An aspartate in a loop of the target, a bacterial pentapeptide repeat-containing protein, places a negative charge beside a group of leucines and aromatic rings.

Target sequence: MTRFSLVLTALLFVAAQSFGFSPSDVDSLLKQVAKQKERIICNRCDLSAAKLTDIDLSYADLRGANLSRANLRNADLRETDLREASLRDANLSYAILRGAIFCNTVLPDGGVSNKDC

Starting nanobody: EVQLVESGGGLVQPGGSLRLSCAASGFTLNSNTYIHWVRRAPGKGEELVARLNLRFDATYYADSVKGRFTISADISKNTAYLQMNSLRVEDTAVYYCARSVLDPLVLPGPPVPEHWGQGTLVTVSS

Predicted structure:
Amino acid sequence: MTRFSLVLTALLFVAAQSFGFSPSDVDSLLKQVAKQKERIICNRCDLSAAKLTDIDLSYADLRGANLSRANLRNADLRETDLREASLRDANLSYAILRGAIFCNTVLPDGGVSNKDC
Amino acid sequence: EVQLVESGGGLVQPGGSLRLSCAASGFTLNSNTYIHWVRRAPGKGEELVARLNLRFDATYYADSVKGRFTISADISKNTAYLQMNSLRVEDTAVYYCARSVLDPLVLPGPPVPEHWGQGTLVTVSS
Repeated sequence: MTRFSLVLTALLFVAAQSFGFSPSDVDSLLKQVAKQKERIICNRCDLSAAKLTDIDLSYADLRGANLSRANLRNADLRETDLREASLRDANLSYAILRGAIFCNTVLPDGGVSNKDC
Repeated sequence: EVQLVESGGGLVQPGGSLRLSCAASGFTLNSNTYIHWVRRAPGKGEELVARLNLRFDATYYADSVKGRFTISADISKNTAYLQMNSLRVEDTAVYYCARSVLDPLVLPGPPVPEHWGQGTLVTVSS
């Protein structure tokens, strides 16, 4: 067990440190998305650093949710309630935000939107 | 040619107020525009004081000015403003207005200012 073993261990530690999220909240969210029959509700839940690429969260109630550092690339956020949510450092590249509700909402750049208050 | 011209600086006593203006020409303030107010105090580097994202009507303030300063814009006058209340000696600086353009495919847009005004001096002194 030589330098390769130590490098692999370090890479695993770095990968583990890249995940900052509440697994129970993310799992609950993904189960709701899979059903596709009910409005998604994740109020004040911890979705920080979650991998949510391409997710359909349209019309969801995400009030107060922690989406900091989440990967929401290509996510559908149409008509999503984002009041009091944090998107600090989140990736919203190519996300659809038409009709999303911004009030006391932290944007990826750290600015606070009160557009829809 | 893109230009930003700051005005409204001057000498004011502690506790006083000033309103800085940033008149834009060569482009229109619109939903793809960030406006920044940056200050440089004597012997110090640049400090981002406030930023306005016109697409989301979103504001950022440095902790040192939060609650005392307000950034705004009047699209019909193509002008941005910094209302500075409860001024302190530590607010003495040259204040610069700057812009950057938000990439419509990426949120947030670029935080780095691309065009700068020449600055206006604010002196807070007894």

All structures and binding changes here are computed predictions, not measurements. Numbering runs sequentially along each chain, and every edit is to the binder.

That aspartate, target Asp109, initially meets binder Tyr34 in CDR1 and Arg51 in CDR2. Binder residues 56 to 59 lie along the target strand carrying Val112 and Ser113, while Leu105 in CDR3 rests on target Tyr94. The starting design is the first incumbent, meaning the best so far.

## Mutant 1

Q: What follows from changing threonine 59 to aspartate and leucine 105 to valine?

A: The mutant comes out far behind in the prediction, with no reliable placement on the target. Binder Thr59 pairs its backbone with target Val112. Adding charge there or shortening the side chain against target Tyr94 could be responsible.

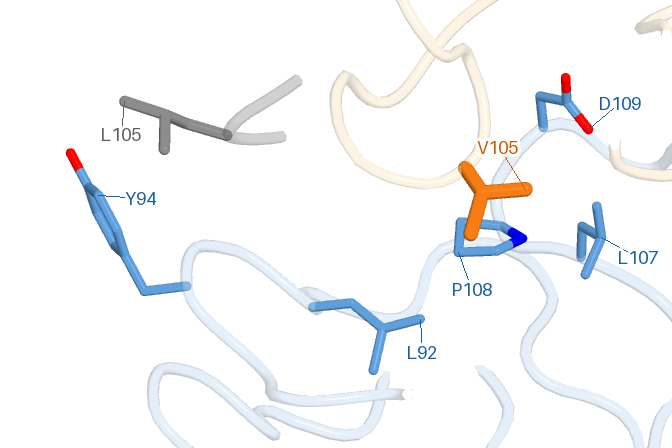
Leucine 105 to valine, overlaid on the earlier pose, with the old side chain gray, the new orange, and target residues including Leu92 and Tyr94 blue. Each close-up shows one of several predicted models, with close polar atoms joined by dashes; only those that persist from model to model count as bonds in the text.

## Mutant 2

Q: How do tyrosine 34 to asparagine and proline 108 to leucine fare?

A: The pair is computed to be favorable and makes a new incumbent. Binder Asn34 gives up the hydrogen bond to target Asp109, but CDR3's Leu108 meets target Asn91, whereas the proline made little contact. Binder Leu107 gains a backbone hydrogen bond with target Leu92, and binder Phe56 reaches target Leu97. Closer CDR3 seating may help, though neither edit is tested alone.

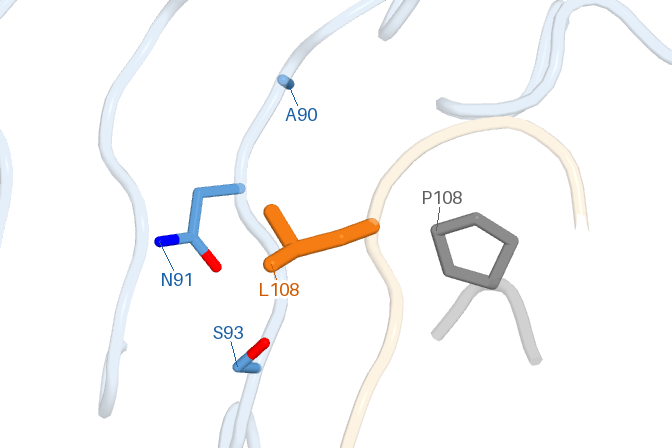
Proline 108 to leucine near target Asn91 and Ser93, with the old binder overlaid on the new pose.

## Mutant 3

Q: What about phenylalanine 56 to serine, threonine 59 to phenylalanine, leucine 107 to glutamate and glycine 109 to asparagine?

A: This set is computed to be strongly unfavorable, and its pose is uncertain. It removes the ring against target Leu97, Phe102 and Leu107 and puts charge where CDR3 meets target Leu92, plausibly spoiling two hydrophobic contacts.

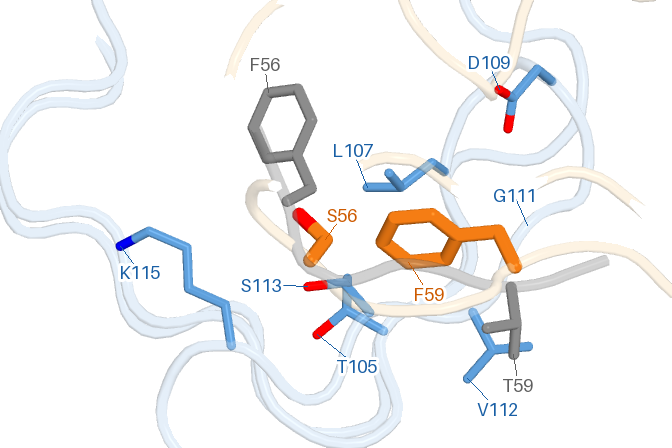
Phenylalanine 56 to serine and threonine 59 to phenylalanine, overlaid on the earlier pose near target Leu107 and Val112.

## Mutant 4

Q: Where do alanine 58 to methionine and proline 111 to leucine leave the design?

A: Far behind in the prediction, without a dependable pose. Binder Pro111 only grazes the target, whereas Ala58 nestles against target Leu107, Val112 and Ser113, so crowding by methionine is a reasonable suspect.

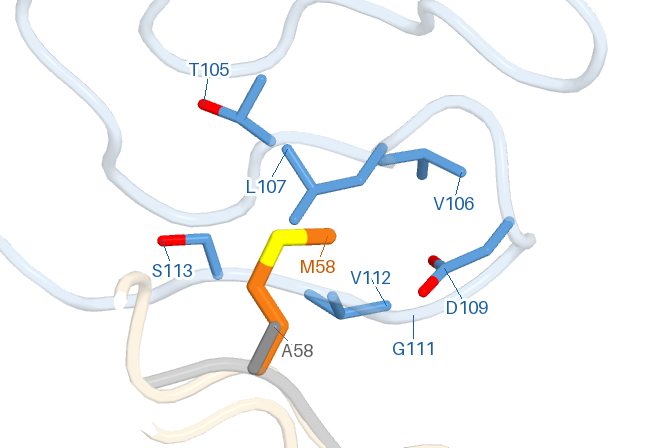
Alanine 58 to methionine, overlaid on the earlier pose near target Leu107, Val112 and Ser113.

## Mutant 5

Q: What does valine 106 to leucine do?

A: It comes out level in the prediction and is not kept. The longer CDR3 side chain settles against target Tyr94, but binder Leu107 loses its backbone bond to target Leu92, perhaps cancelling the gain.

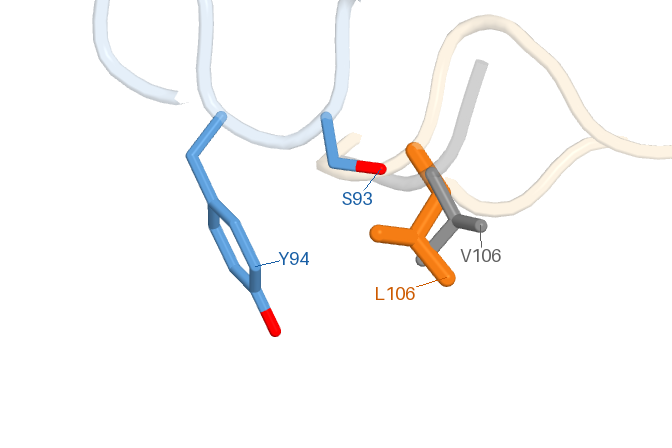
Valine 106 to leucine beside target Ser93 and Tyr94.

## Mutant 6

Q: How does alanine 58 to valine fare?

A: This single edit is computed to be strongly unfavorable. No trustworthy pose emerges, suggesting that the space against the target strand accepts a methyl group but not a branched side chain.

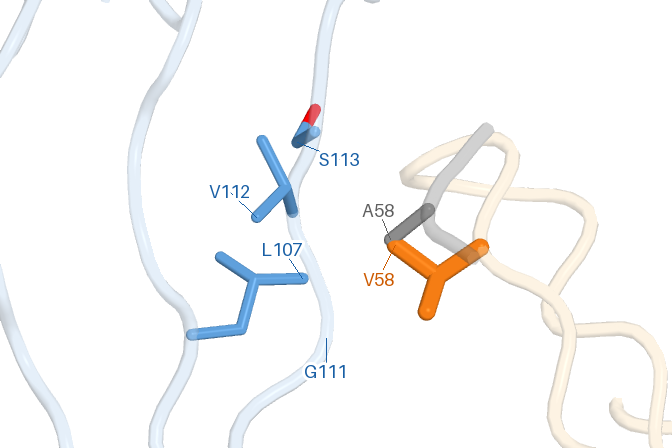
Alanine 58 to valine beside target Leu107, Val112 and Ser113.

## Mutant 7

Q: What comes of arginine 55 to leucine?

A: The mutant comes out behind in the prediction. Either CDR2 residue merely brushes target Lys115, so local contacts do not explain the result, although binder Leu107 loses its backbone bond to target Leu92.

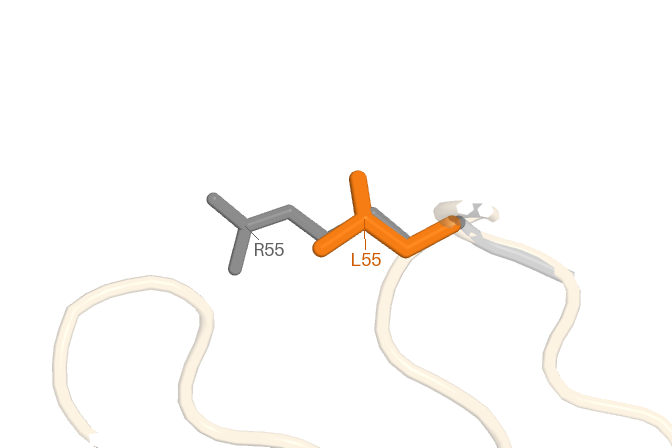
Arginine 55 to leucine, with no target residue close enough to draw.

## Mutant 8

Q: And glycine 109 to isoleucine?

A: It is computed to be roughly neutral, so the incumbent stays. Glycine skims target Pro108 and Asp109, and isoleucine finds no lasting partner. Binder Leu108 gains contact with target Pro108, possibly offsetting contacts lost at target Leu92 and Leu97.

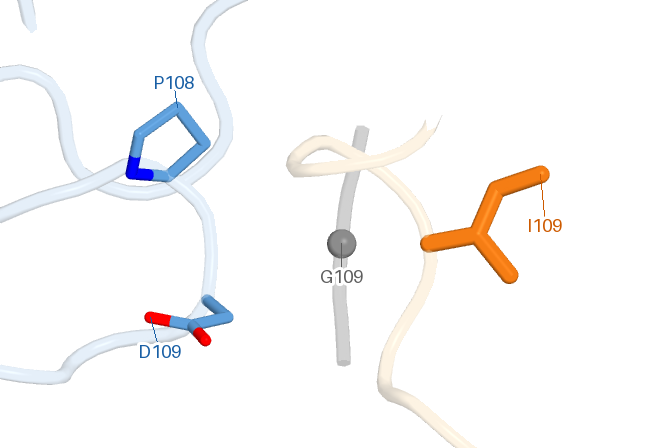
Glycine 109 to isoleucine near target Pro108 and Asp109.

## Mutant 9

Q: What happens with alanine 58 to asparagine and leucine 107 to phenylalanine?

A: The prediction puts this mutant far behind and cannot place it reliably. Both edits enlarge side chains already touching the target. Crowding at binder position 58 would fit the valine result, but the ring near target Leu92 may contribute.

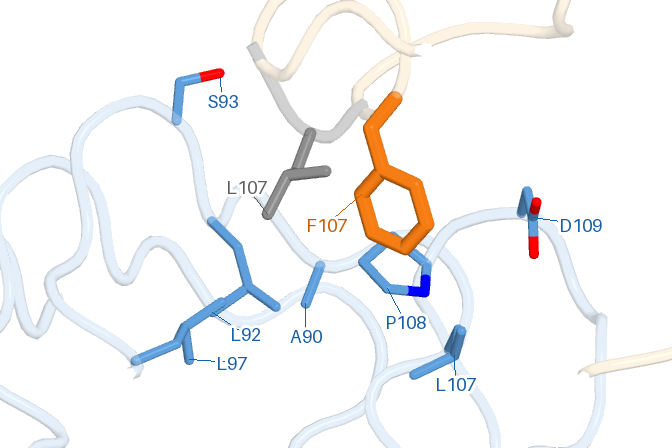
Leucine 107 to phenylalanine, overlaid on the earlier pose near target Leu92, Ser93 and Leu97.

## Mutant 10

Q: How about arginine 55 to tryptophan with phenylalanine 56 to glutamate?

A: Together they are computed to be strongly unfavorable, leaving the pose unresolved. A carboxylate probably suits the oily surface of target Leu97, Phe102 and Leu107 poorly, though tryptophan may share the blame.

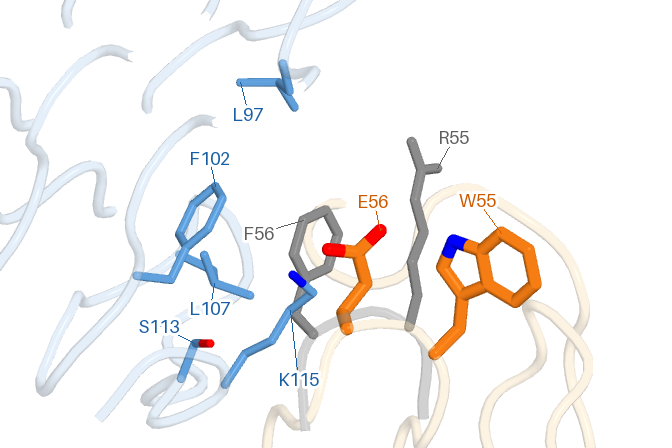
Arginine 55 to tryptophan and phenylalanine 56 to glutamate, overlaid on the earlier pose near target Phe102 and Lys115.

## Mutant 11

Q: What is the effect of phenylalanine 56 to tyrosine?

A: The prediction is about even, and the incumbent remains. Tyrosine preserves ring contact with target Phe102 and Leu107 and the backbone bond to target Ser113. That apparently suffices, although its contact with target Leu97 and CDR3's backbone bond to target Leu92 lapse.

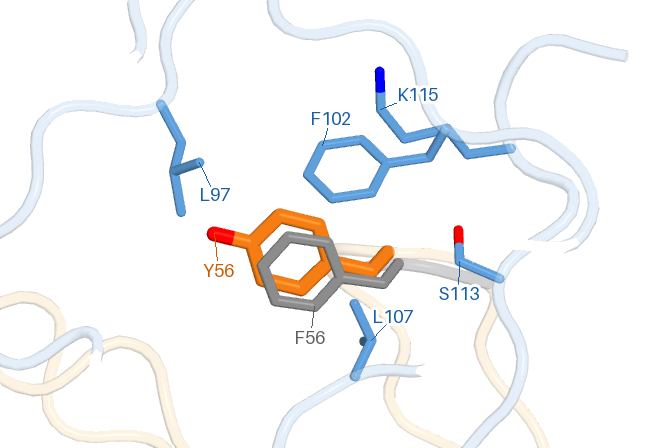
Phenylalanine 56 to tyrosine beside target Leu97, Phe102 and Leu107.

## Mutant 12

Q: And phenylalanine 56 to tryptophan?

A: This edit is computed to be unfavorable. Tryptophan keeps phenylalanine's partners, and the backbone bond to target Leu92 disappears just as with tyrosine. The contacts leave the difference unexplained, though the larger ring may fit less comfortably.

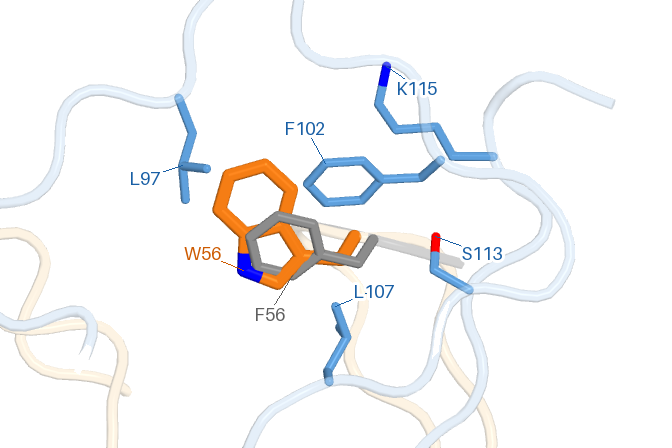
Phenylalanine 56 to tryptophan beside target Leu97, Phe102 and Leu107.

## Mutant 13

Q: Where does leucine 107 to glutamate land?

A: Behind the incumbent in the prediction. Leucine lies against target Leu92, with backbone hydrogen bonds to it and Ser93, while glutamate holds no stable contact. Its charge likely favors water over this surface.

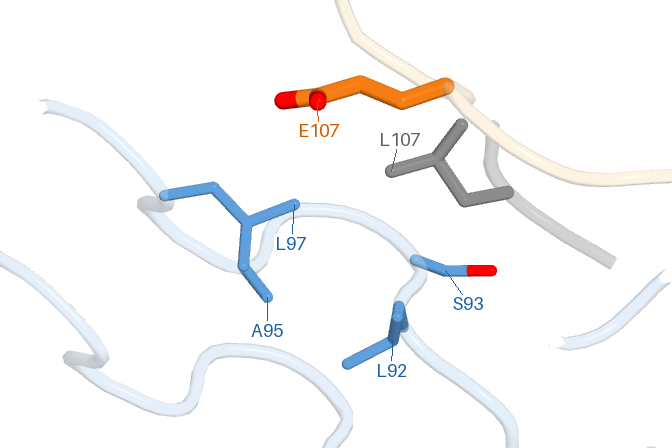
Leucine 107 to glutamate near target Leu92, Ser93 and Leu97.

## Mutant 14

Q: What follows from asparagine 34 to tyrosine, alanine 58 to serine, leucine 105 to aspartate and leucine 108 to glycine?

A: The combination comes out far behind in the prediction. Tyrosine regains target Asp109, and serine and aspartate keep their predecessors' contacts. However, glycine loses target Asn91, and binder Asp57 leaves target Lys115. A less hydrophobic CDR3 may be the cost, but no edit is isolated.

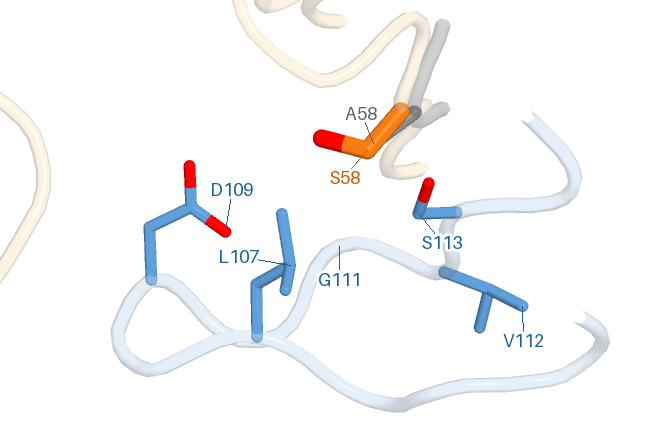
Alanine 58 to serine beside target Leu107, Val112 and Ser113.

## Mutant 15

Q: What about phenylalanine 56 to tyrosine, valine 106 to histidine, leucine 108 to phenylalanine and proline 111 to arginine?

A: This mutant comes out ahead in the prediction, and all four edits carry forward. Binder Phe108 trades leucine's contact with target Asn91 for the hydrophobic cluster of target Leu92, Leu97, Leu107 and Pro108. Where proline hardly reached the target, binder Arg111 forms a salt bridge with target Asp89 and hydrogen-bonds to target Pro108's backbone. The backbone pairing with target Tyr94 shifts from binder Leu105 to Pro104.

Binder His106 has no steady partner and Tyr56 alone was neutral, so Phe108 and Arg111 are the likelier contributors, though their shares are unknown.

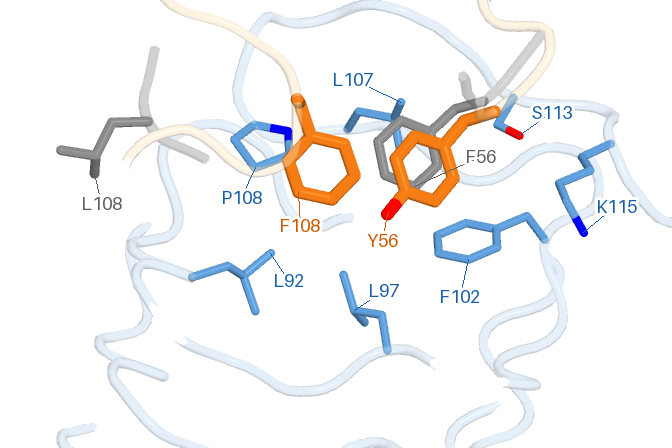
Phenylalanine 56 to tyrosine and leucine 108 to phenylalanine among target Leu92, Leu97, Phe102 and Leu107.

## Mutant 16

Q: How does arginine 55 to tryptophan fare alone?

A: It is computed to be unfavorable. Like arginine, tryptophan scarcely reaches target Lys115. Binder Asp57 gains target Asn114, but binder Ala58, Pro104 and Leu107 lose packing against target Leu107, Tyr94 and Ala95 respectively, suggesting an indirect disturbance.

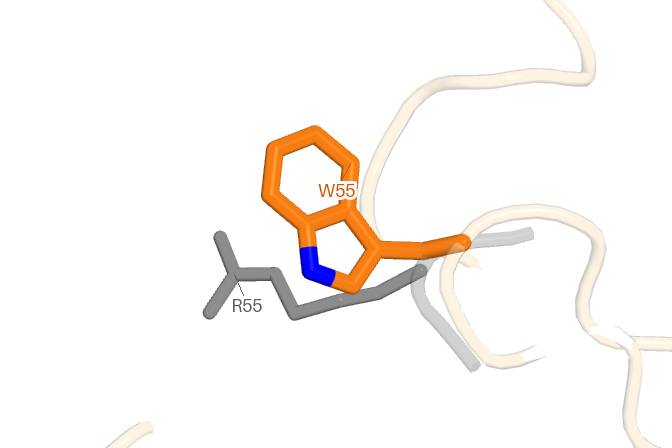
Arginine 55 to tryptophan, with no target residue near enough to show.

## Mutant 17

Q: What does leucine 107 to isoleucine do?

A: The edit is computed to be favorable and joins the incumbent. Both isomers touch target Leu92, Ala95 and Leu97, but neighboring binder Phe108 now also reaches target Phe102. Branching nearer the backbone may help seat that ring.

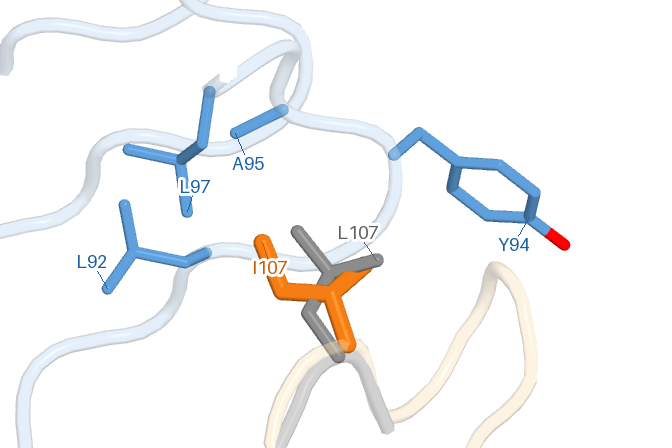
Leucine 107 to isoleucine beside target Leu92, Ala95 and Leu97.

## Mutant 18

Q: What comes of phenylalanine 108 to valine?

A: Valine comes out behind in the prediction. It touches only target Pro108 and Asp109, apparently too short for the hydrophobic cluster. CDR3 also loses hydrogen bonds to target Ser93 and Tyr94, and new CDR2 contacts with target Leu107 and Asp109 seem not to compensate.

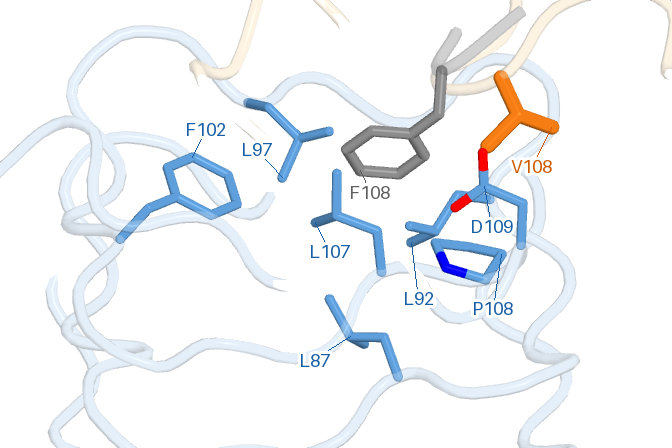
Phenylalanine 108 to valine near target Leu92, Phe102, Pro108 and Asp109.

## What this target wants

Mutant 17 is the overall best, far ahead of the start in the prediction and with a confidently modelled interface. It carries Asn34, Tyr56, His106, Ile107, Phe108 and Arg111.

Final sequence: EVQLVESGGGLVQPGGSLRLSCAASGFTLNSNTNIHWVRRAPGKGEELVARLNLRYDATYYADSVKGRFTISADISKNTAYLQMNSLRVEDTAVYYCARSVLDPLHIFGPRVPEHWGQGTLVTVSS

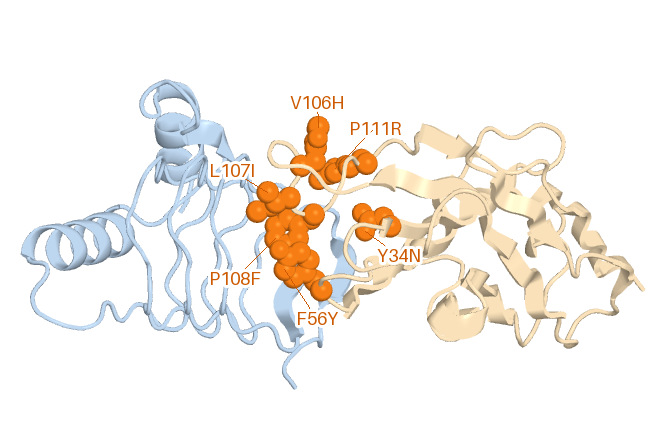
The final complex, with the target pale blue, the binder pale orange and side chains that differ from the start as orange spheres.

The predictions favor covering target Leu92, Leu97, Phe102 and Leu107 with hydrophobic binder side chains: phenylalanine or tyrosine at 56, isoleucine at 107 and phenylalanine at 108. Around this core, binder Arg51 and Arg111 pair with target Asp109 and Asp89, while backbone hydrogen bonds hold CDR2 along target residues 112 to 114 and CDR3 against target Ser93 and Tyr94.

They also favor keeping the binder's small Ala58 and, despite its scant contact, Arg55. The changes to avoid are added bulk at 58, tryptophan at 56, glutamate at 107, a small side chain at 108 and, less certainly, a polar replacement that removes the ring at 56.